Engineer: The target is a DUF952 domain-containing protein from Nitriliruptor, possibly just one domain of it, and the binder is an antibody Fv.

Target: MLVEQPVTPILHIAVATEWEAAGSSYAPPAFTEDGFVHCSAPHQIATVADARFAGREDLVVLTIDSTRLTAPVVWEDLADEGQQFPHVYGPIDRTAVLEARPYRPGPDGRFPRPL

Starting Fv: VH: QVQLTESGPGLVAPSQSLSITCTVSGFPLSSYWMHWVRQPPGKGLEWLVVILTIGITSYNSALKSRLSISKDNSKSQVFLKMNSLQTDDTAMYYCARNESFKYWGQGTTLTVSS VL: DIELTQSPATLSVTPGDSVSLSCRASQSSTNNLHWYQQKSHESPRLLIKYRSTLASGIPSRFSGSGSGTDFTLSINSVETEDFGMYFCQQSRNFLWTFGGGTKLEIK

Computed backbone of the complex, before any changes:
């Protein structure tokens, strides 16, 4: 019997309307300039949300199975801040998205960790 | 500790090709973007080329026809080739890392002269 | 390609003065604008990344600001080690461009 490793999902914060308007694959508008989709590990995403999306209530968090992606996933620290983030070098196939949940600040104005 | 070291031929005759190497340590090339930048004596900085982690490249449009970049992740080396050298290609050549360049090599001087 | 125009070309000041260096982009840029210092016979040194973030180890007298096409590097109370060349750089769309530089020199 083979022992399977646990699959740790990667997460992406999307604008809900942009996610819902996407067809069989999704990329945020910034993908055209960045060349990859910004994602986070579960322990990283609340900090990212607080830094980049403060006060937004129109978001969803996508839970992504990286093993289902056709695009490469590369862990990079492009800003040299001492922490690597998963970057997906291509659009996200909908079949790789396990869940899309509304994501908004809690009562204290901070985003909760979704997992 | 992050370290970048350029090496090259020093002196090259006109019309020949430049081949220079950036050897890196303290990080895996498979996770970082790498660049070449040059600076003619007494002049400003000129970006030449980037190679992304997955091997995609982007070139300075004015020099694109004469440049190529490649890397060997297992040897921690990035390579620049520039063809059809002329005297105004005389410069210090640097490698640098990522989107904003916190880490630079010390540079290697290329002189193009007969 | 985005062109960056730095002004002035040379700025002569006395230690203790506060100064501002200008970088203008030919097209609107996002936060992908960085600032470097270069002293004679040295590699460039990153000062400000992403418009306004101070790089690690850089004194707080340096700051960056601006938006759209107009960006500024400010140095409060110039010190003698601050004299040298200053370059802005943009990194949008996988194309990097440096400005022509501003020389900060002692008056």
């Amino acid at each position: 019997m083979l022992v399977e490793q646990p699959v740790t999902p990667i997460l992406h914060i999307a604008v809900a309307t942009e996610w819902e308007a996407a067809g069989s694959s999704y990329a945020p508008p910034a993908f055209t300039e960045d060349g990859f989709v910004h994602c986070s590990a579960p322990h990283q995403i609340a900090t990212v949300a607080d830094a980049r999306f403060a006060g937004r209530e129109d978001l969803v968090v996508l839970t992504i199975d990286s093993t289902r992606l056709t695009a490469p996933v590369v862990w990079e620290d492009l800003a040299d801040e001492g922490q690597q983030f998963p970057h997906v070098y291509g659009p996200i196939d909908r079949t790789a998205v396990l869940e899309a949940r509304p994501y908004r600040p809690g009562p204290d104005g901070r985003f909760p960790r979704p997992l | 500790q992050v370290q970048l070291t350029e090496s090259g031929p020093g002196l090259v005759a006109p019309s020949q090709s430049l081949s220079i190497t950036c050897t890196v340590s303290g990080f895996p090339l498979s996770s970082y973007w790498m660049h070449w930048v040059r600076q003619p004596p007494g002049k400003g900085l000129e970006w030449l080329v980037v190679i992304l982690t997955i091997g995609i490249t982007s070139y300075n449009s004015a020099l694109k026809s004469r440049l190529s970049i490649s890397k060997d992740n297992s040897k921690s080396q990035v390579f620049l080739k520039m063809n059809s050298l002329q005297t105004d290609d005389t410069a210090m050549y640097y490698c640098a890392r990522n989107e904003s360049f916190k880490y630079w090599g010390q540079g290697t001087t290329l002189t193009v002269s007969s | 390609d985005i062109e960056l125009t730095q002004s002035p070309a040379t700025l002569s000041v006395t230690p203790g003065d506060s100064v501002s260096l200008s970088c203008r982009a030919s097209q609107s840029s996002t936060n992908n604008l960085h600032w470097y210092q270069q002293k004679s016979h040295e590699s460039p040194r990153l000062l400000i990344k992403y418009r306004s973030t101070l790089a690690s180890g850089i004194p707080s007298r340096f700051s960056g600001s601006g938006s759209g096409t107009d960006f500024t590097l400010s140095i409060n109370s110039v010190e003698t080690e601050d004299f040298g060349m200053y370059f802005c750089q943009q990194s949008r769309n996988f194309l990097w461009t440096f400005g022509g530089g501003t020389k900060l020199e002692i008056k």

What is the site like?

Analyst: It is acidic, with D34, E76, D80 and E81 near the hydrophobic F36 and L78. VH W33 lies against that pair and hydrogen-bonds to target Y89, while VH R97 forms a salt bridge with D80. Numbering is sequential along each chain, and residues without VH or VL are the target's. Every structure and binding verdict here comes from computation rather than experiment.

Engineer: Are VH Y32→L and VL F94→A together beneficial, detrimental or neutral?

Analyst: Highly detrimental in the prediction, with no reliable pose. VH Y32 only grazes D77 and Q84, while VL F94 rests on D34 and G35. Two aromatic rings go at once, so neither takes the blame alone. The start remains the baseline.

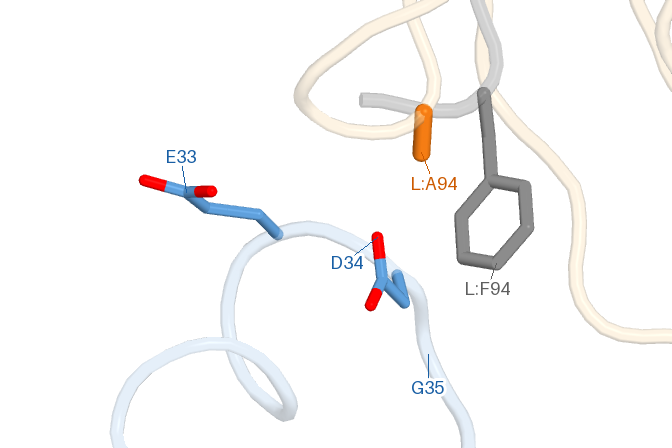
VL F94→A near E33, D34 and G35, with the old side chain gray, the new one orange and target residues blue. Only one of the repeated predictions is pictured each time, with dashes for its possible hydrogen bonds; the text counts only contacts that most of the models share.

Engineer: Does VL K49→R improve recognition?

Analyst: No, predicted recognition worsens. Arginine keeps this framework position's salt bridge with E81 but loses the hydrogen bond to the A79 backbone, and VL Y50 leaves A79. New contacts at D80 and E33 apparently don't compensate.

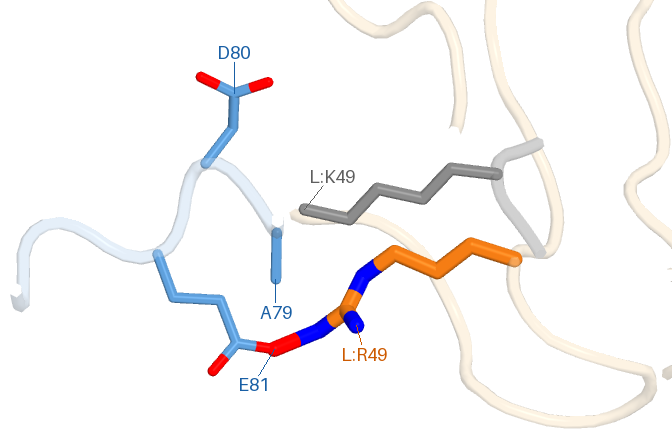
VL K49→R near A79, D80 and E81.

Engineer: How does VL S91→H look?

Analyst: Promising: modelled binding improves, making this the baseline. Neither side chain at this CDR-L3 position steadily touches the target. VH E99 gains contact with L78, so the effect may be indirect.

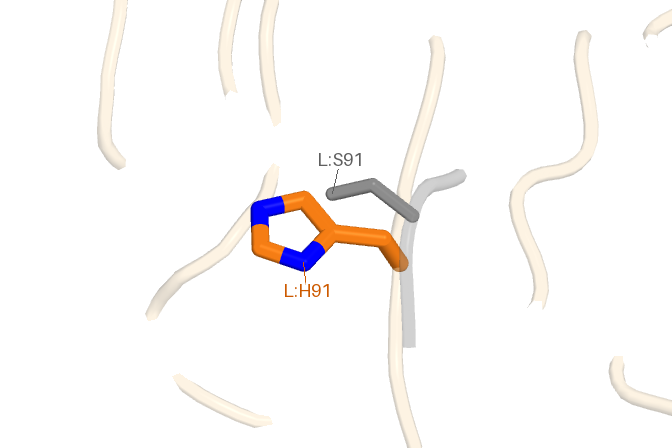
VL S91→H, with no target residue close enough to draw.

Engineer: Does VH I54→N weaken the hold?

Analyst: No, the predicted hold becomes firmer, and we keep it. In CDR-H2, isoleucine lies against Y89, whereas asparagine just brushes V74. VH S31 gains hydrogen bonds to D77 and Q84, and VH Y32 gains one to D77, while contacts with the L78 backbone and A79 are lost. The benefit probably comes from this reseating.

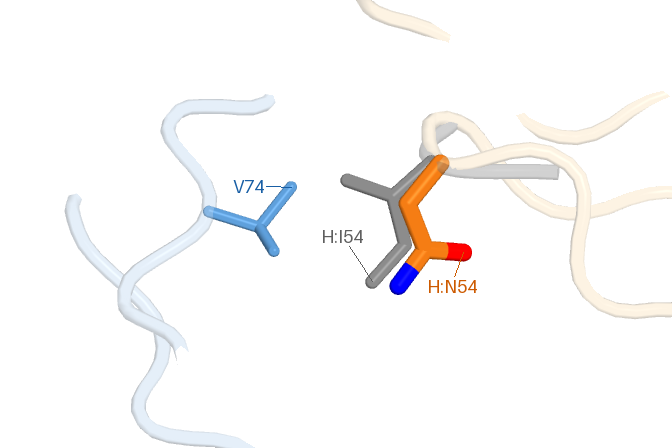
VH I54→N near V74, with the old binder laid onto the new pose.

Engineer: Which label fits VH T53→N with VH N98→V?

Analyst: Strongly detrimental, as computed, and the pose becomes uncertain. VH T53 touches V74 and hydrogen-bonds to E76. VH N98 bonds to D80 and the backbones of D77 and L78, which valine's side chain cannot do. That is a plausible cause, but the replacements aren't separated.

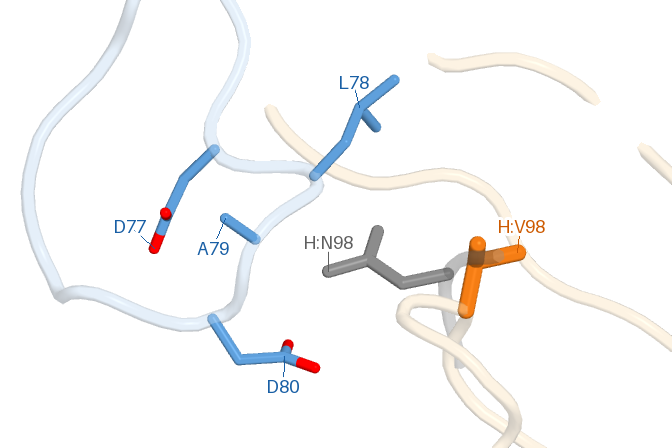
VH N98→V near D77, L78, A79 and D80, with the variant laid onto the earlier pose.

Engineer: Is recognition better with VH Y32→R?

Analyst: No, it is predicted to be far worse, without a dependable pose. The CDR-H1 tyrosine lies against D77 and hydrogen-bonds to it. A positive charge might seem suitable, but a long, flexible side chain may be a poor substitute for the ring.

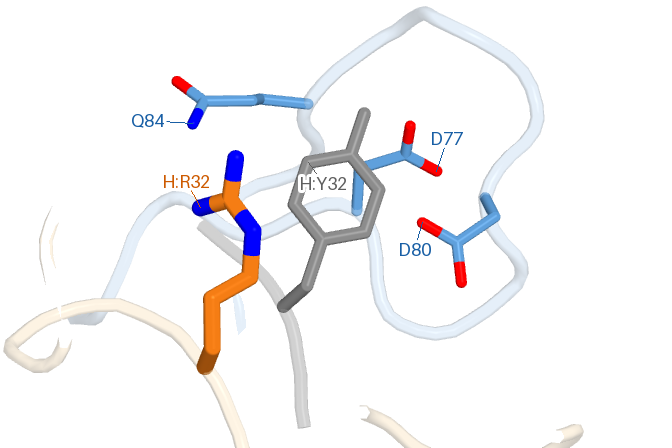
VH Y32→R near D77, D80 and Q84.

Engineer: What about VH Y32→F?

Analyst: Very poor; modelled binding deteriorates sharply. Phenylalanine still contacts D77, but the hydrogen bond is gone. A wholly nonpolar ring may sit badly beside this aspartate.

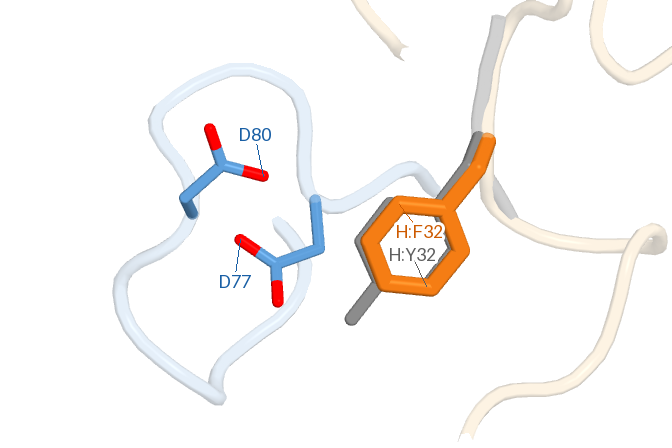
VH Y32→F near D77 and D80.

Engineer: Does VL N32→L loosen the hold?

Analyst: Yes, greatly, by prediction. The CDR-L1 asparagine hydrogen-bonds to D34, which leucine hardly reaches. VH S31 and VH Y32 also lose their bonds to D77, despite gains at A79 and D80. The asparagine may help position the whole Fv.

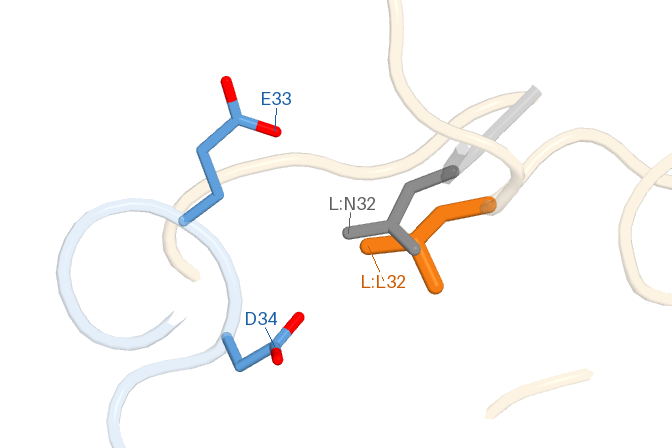
VL N32→L near E33 and D34.

Engineer: How would you label VL N93→L?

Analyst: Beneficial in the model, and it becomes the baseline. A hydrogen bond to the T32 backbone gives way to packing against T32 and E33, while the backbone-to-backbone bond with E33 survives. Covering this helical stretch seems worth more than the lost bond.

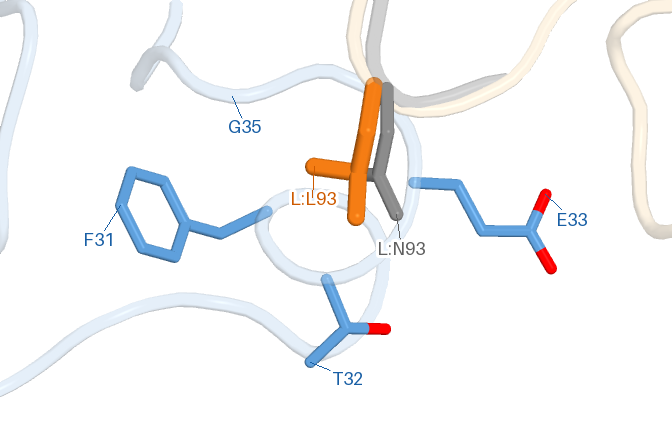
VL N93→L near F31, T32, E33 and G35.

Engineer: Does VH E99→H improve recognition?

Analyst: No, computed recognition declines. Histidine keeps this CDR-H3 position's contact with L78 and adds F36, but VL F94 loses F36. The new ring may be displacing a better partner.

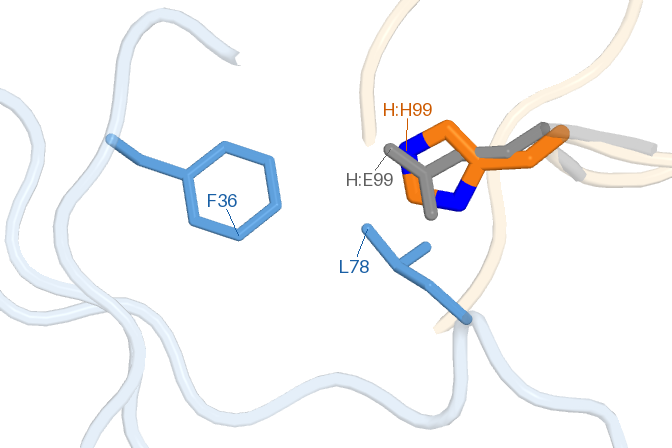
VH E99→H near F36 and L78.

Engineer: How does VL F94→M look?

Analyst: Poor; predicted binding falls steeply, and no trustworthy pose emerges. In the baseline, phenylalanine nestles against G35, F36 and Y89. Methionine is hydrophobic too, so the flat, rigid ring is probably what matters.

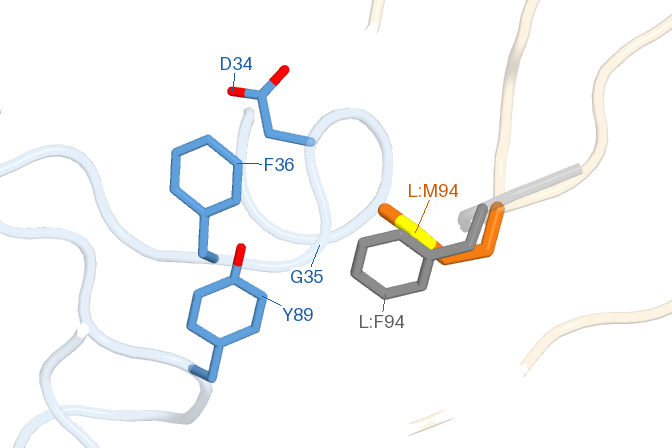
VL F94→M near D34, G35, F36 and Y89.

Engineer: Does VH Y32→H reduce the hold?

Analyst: No, the expected hold is about the same, so tyrosine stays. Histidine touches D77 without the hydrogen bond, and VH S31 loses its bond to Q84. The missing D77 bond alone therefore can't explain the phenylalanine result. A ring with some polarity seems to be the preference.

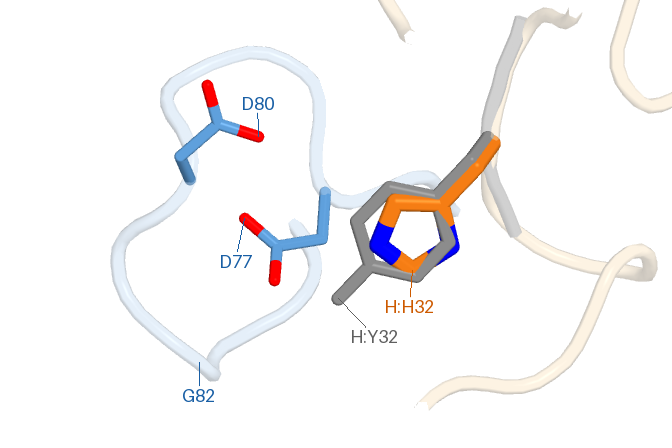
VH Y32→H near D77, D80 and G82.

Engineer: Is VH S31→N beneficial, detrimental or neutral?

Analyst: Neutral, as modelled, so serine stays. Asparagine retains the backbone bond with D77 and the contacts with Q84. It adds a hydrogen bond to the W75 backbone, for no evident gain.

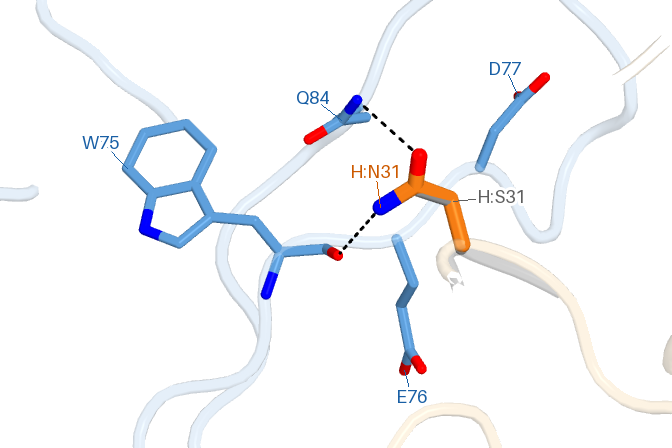
VH S31→N near W75, E76, D77 and Q84.

Engineer: Do VH S100→R and VL K49→P improve recognition?

Analyst: Yes, predicted recognition improves, and both enter the baseline. Serine only skims D80, whereas arginine forms a salt bridge with it, leans on A79 and hydrogen-bonds to the L78 and A79 backbones. VH E99 lets go of L78. VL K49 has no steady contact by now, nor does proline. Arginine is the likelier contributor, though the pair doesn't prove it.

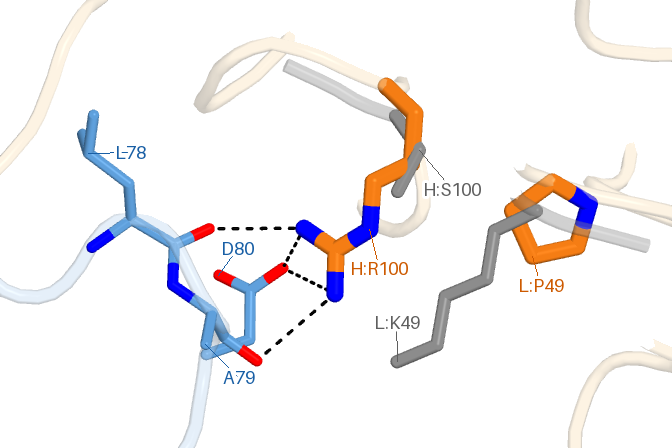
VH S100→R and VL K49→P, with target L78, A79 and D80.

Engineer: How does VH R100→Q look?

Analyst: Unfavorable; computed binding weakens, so arginine stays. Glutamine, shorter and uncharged, loses the salt bridge and backbone bonds and scarcely meets L78 and D80. This supports a role for arginine's reach and charge.

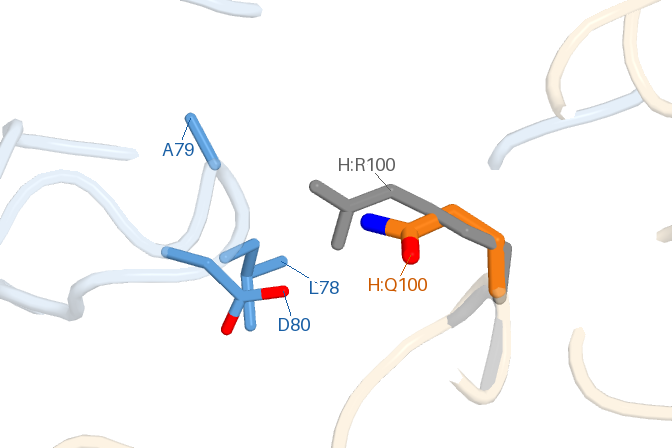
VH R100→Q near L78, A79 and D80.

Engineer: Do VH S31→P and VH T53→S reduce the hold?

Analyst: No, the predicted hold is essentially unaffected, and the baseline stands. Proline keeps the backbone bond with D77 and packs against E76 and Q84, though the Q84 hydrogen bond goes. Serine loses V74 but still bonds to E76.

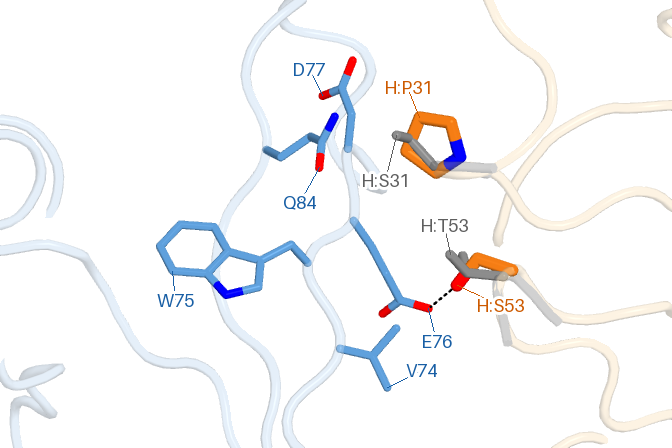
VH S31→P and VH T53→S near V74, W75, E76, D77 and Q84.

Engineer: Which design is best overall?

Analyst: The one carrying VH I54→N and S100→R with VL K49→P, S91→H and N93→L. It is predicted to bind far better than the start, with a confidently modelled interface.

Final Fv: VH: QVQLTESGPGLVAPSQSLSITCTVSGFPLSSYWMHWVRQPPGKGLEWLVVILTNGITSYNSALKSRLSISKDNSKSQVFLKMNSLQTDDTAMYYCARNERFKYWGQGTTLTVSS VL: DIELTQSPATLSVTPGDSVSLSCRASQSSTNNLHWYQQKSHESPRLLIPYRSTLASGIPSRFSGSGSGTDFTLSINSVETEDFGMYFCQQHRLFLWTFGGGTKLEIK

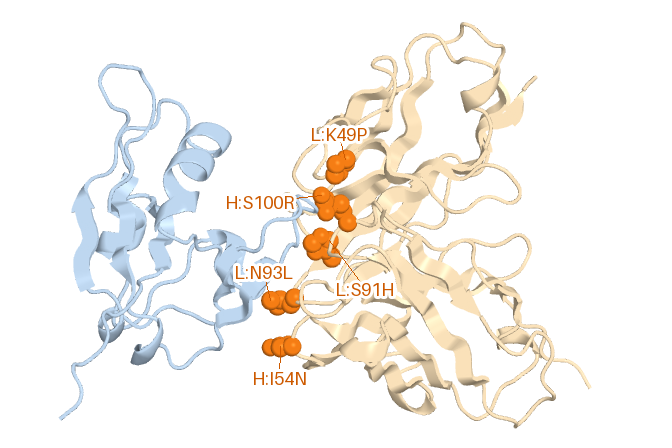
The final complex, with the target pale blue, the binder pale orange and side chains that differ from the start as orange spheres.

Engineer: What does this target want from a binder?

Analyst: The predictions favor hydrogen-bond donors and positive charges placed precisely against its acids. VH R97, N98 and R100 surround D80, the latter two also bonding to the adjacent backbone. VL N32 bonds to D34, VL T30 and R92 meet E33, and a small hydroxyl side chain at VH 53 serves E76. Beside D77, VH 32 suits a polar ring, tyrosine or histidine, while VH 31 is more tolerant.

They also favor aromatic cover for the hydrophobic patch, with VL F94 on G35, F36 and Y89, and VH W33, which is never varied, on F36 and L78. Leucine suits VL 93, and asparagine at VH 54 and histidine at VL 91 seem to help indirectly.

They disfavor nonpolar replacements at VH 32 or VL 32, losing the ring at VL 94, crowding F36 from VH 99, and adding arginine merely because the site is acidic.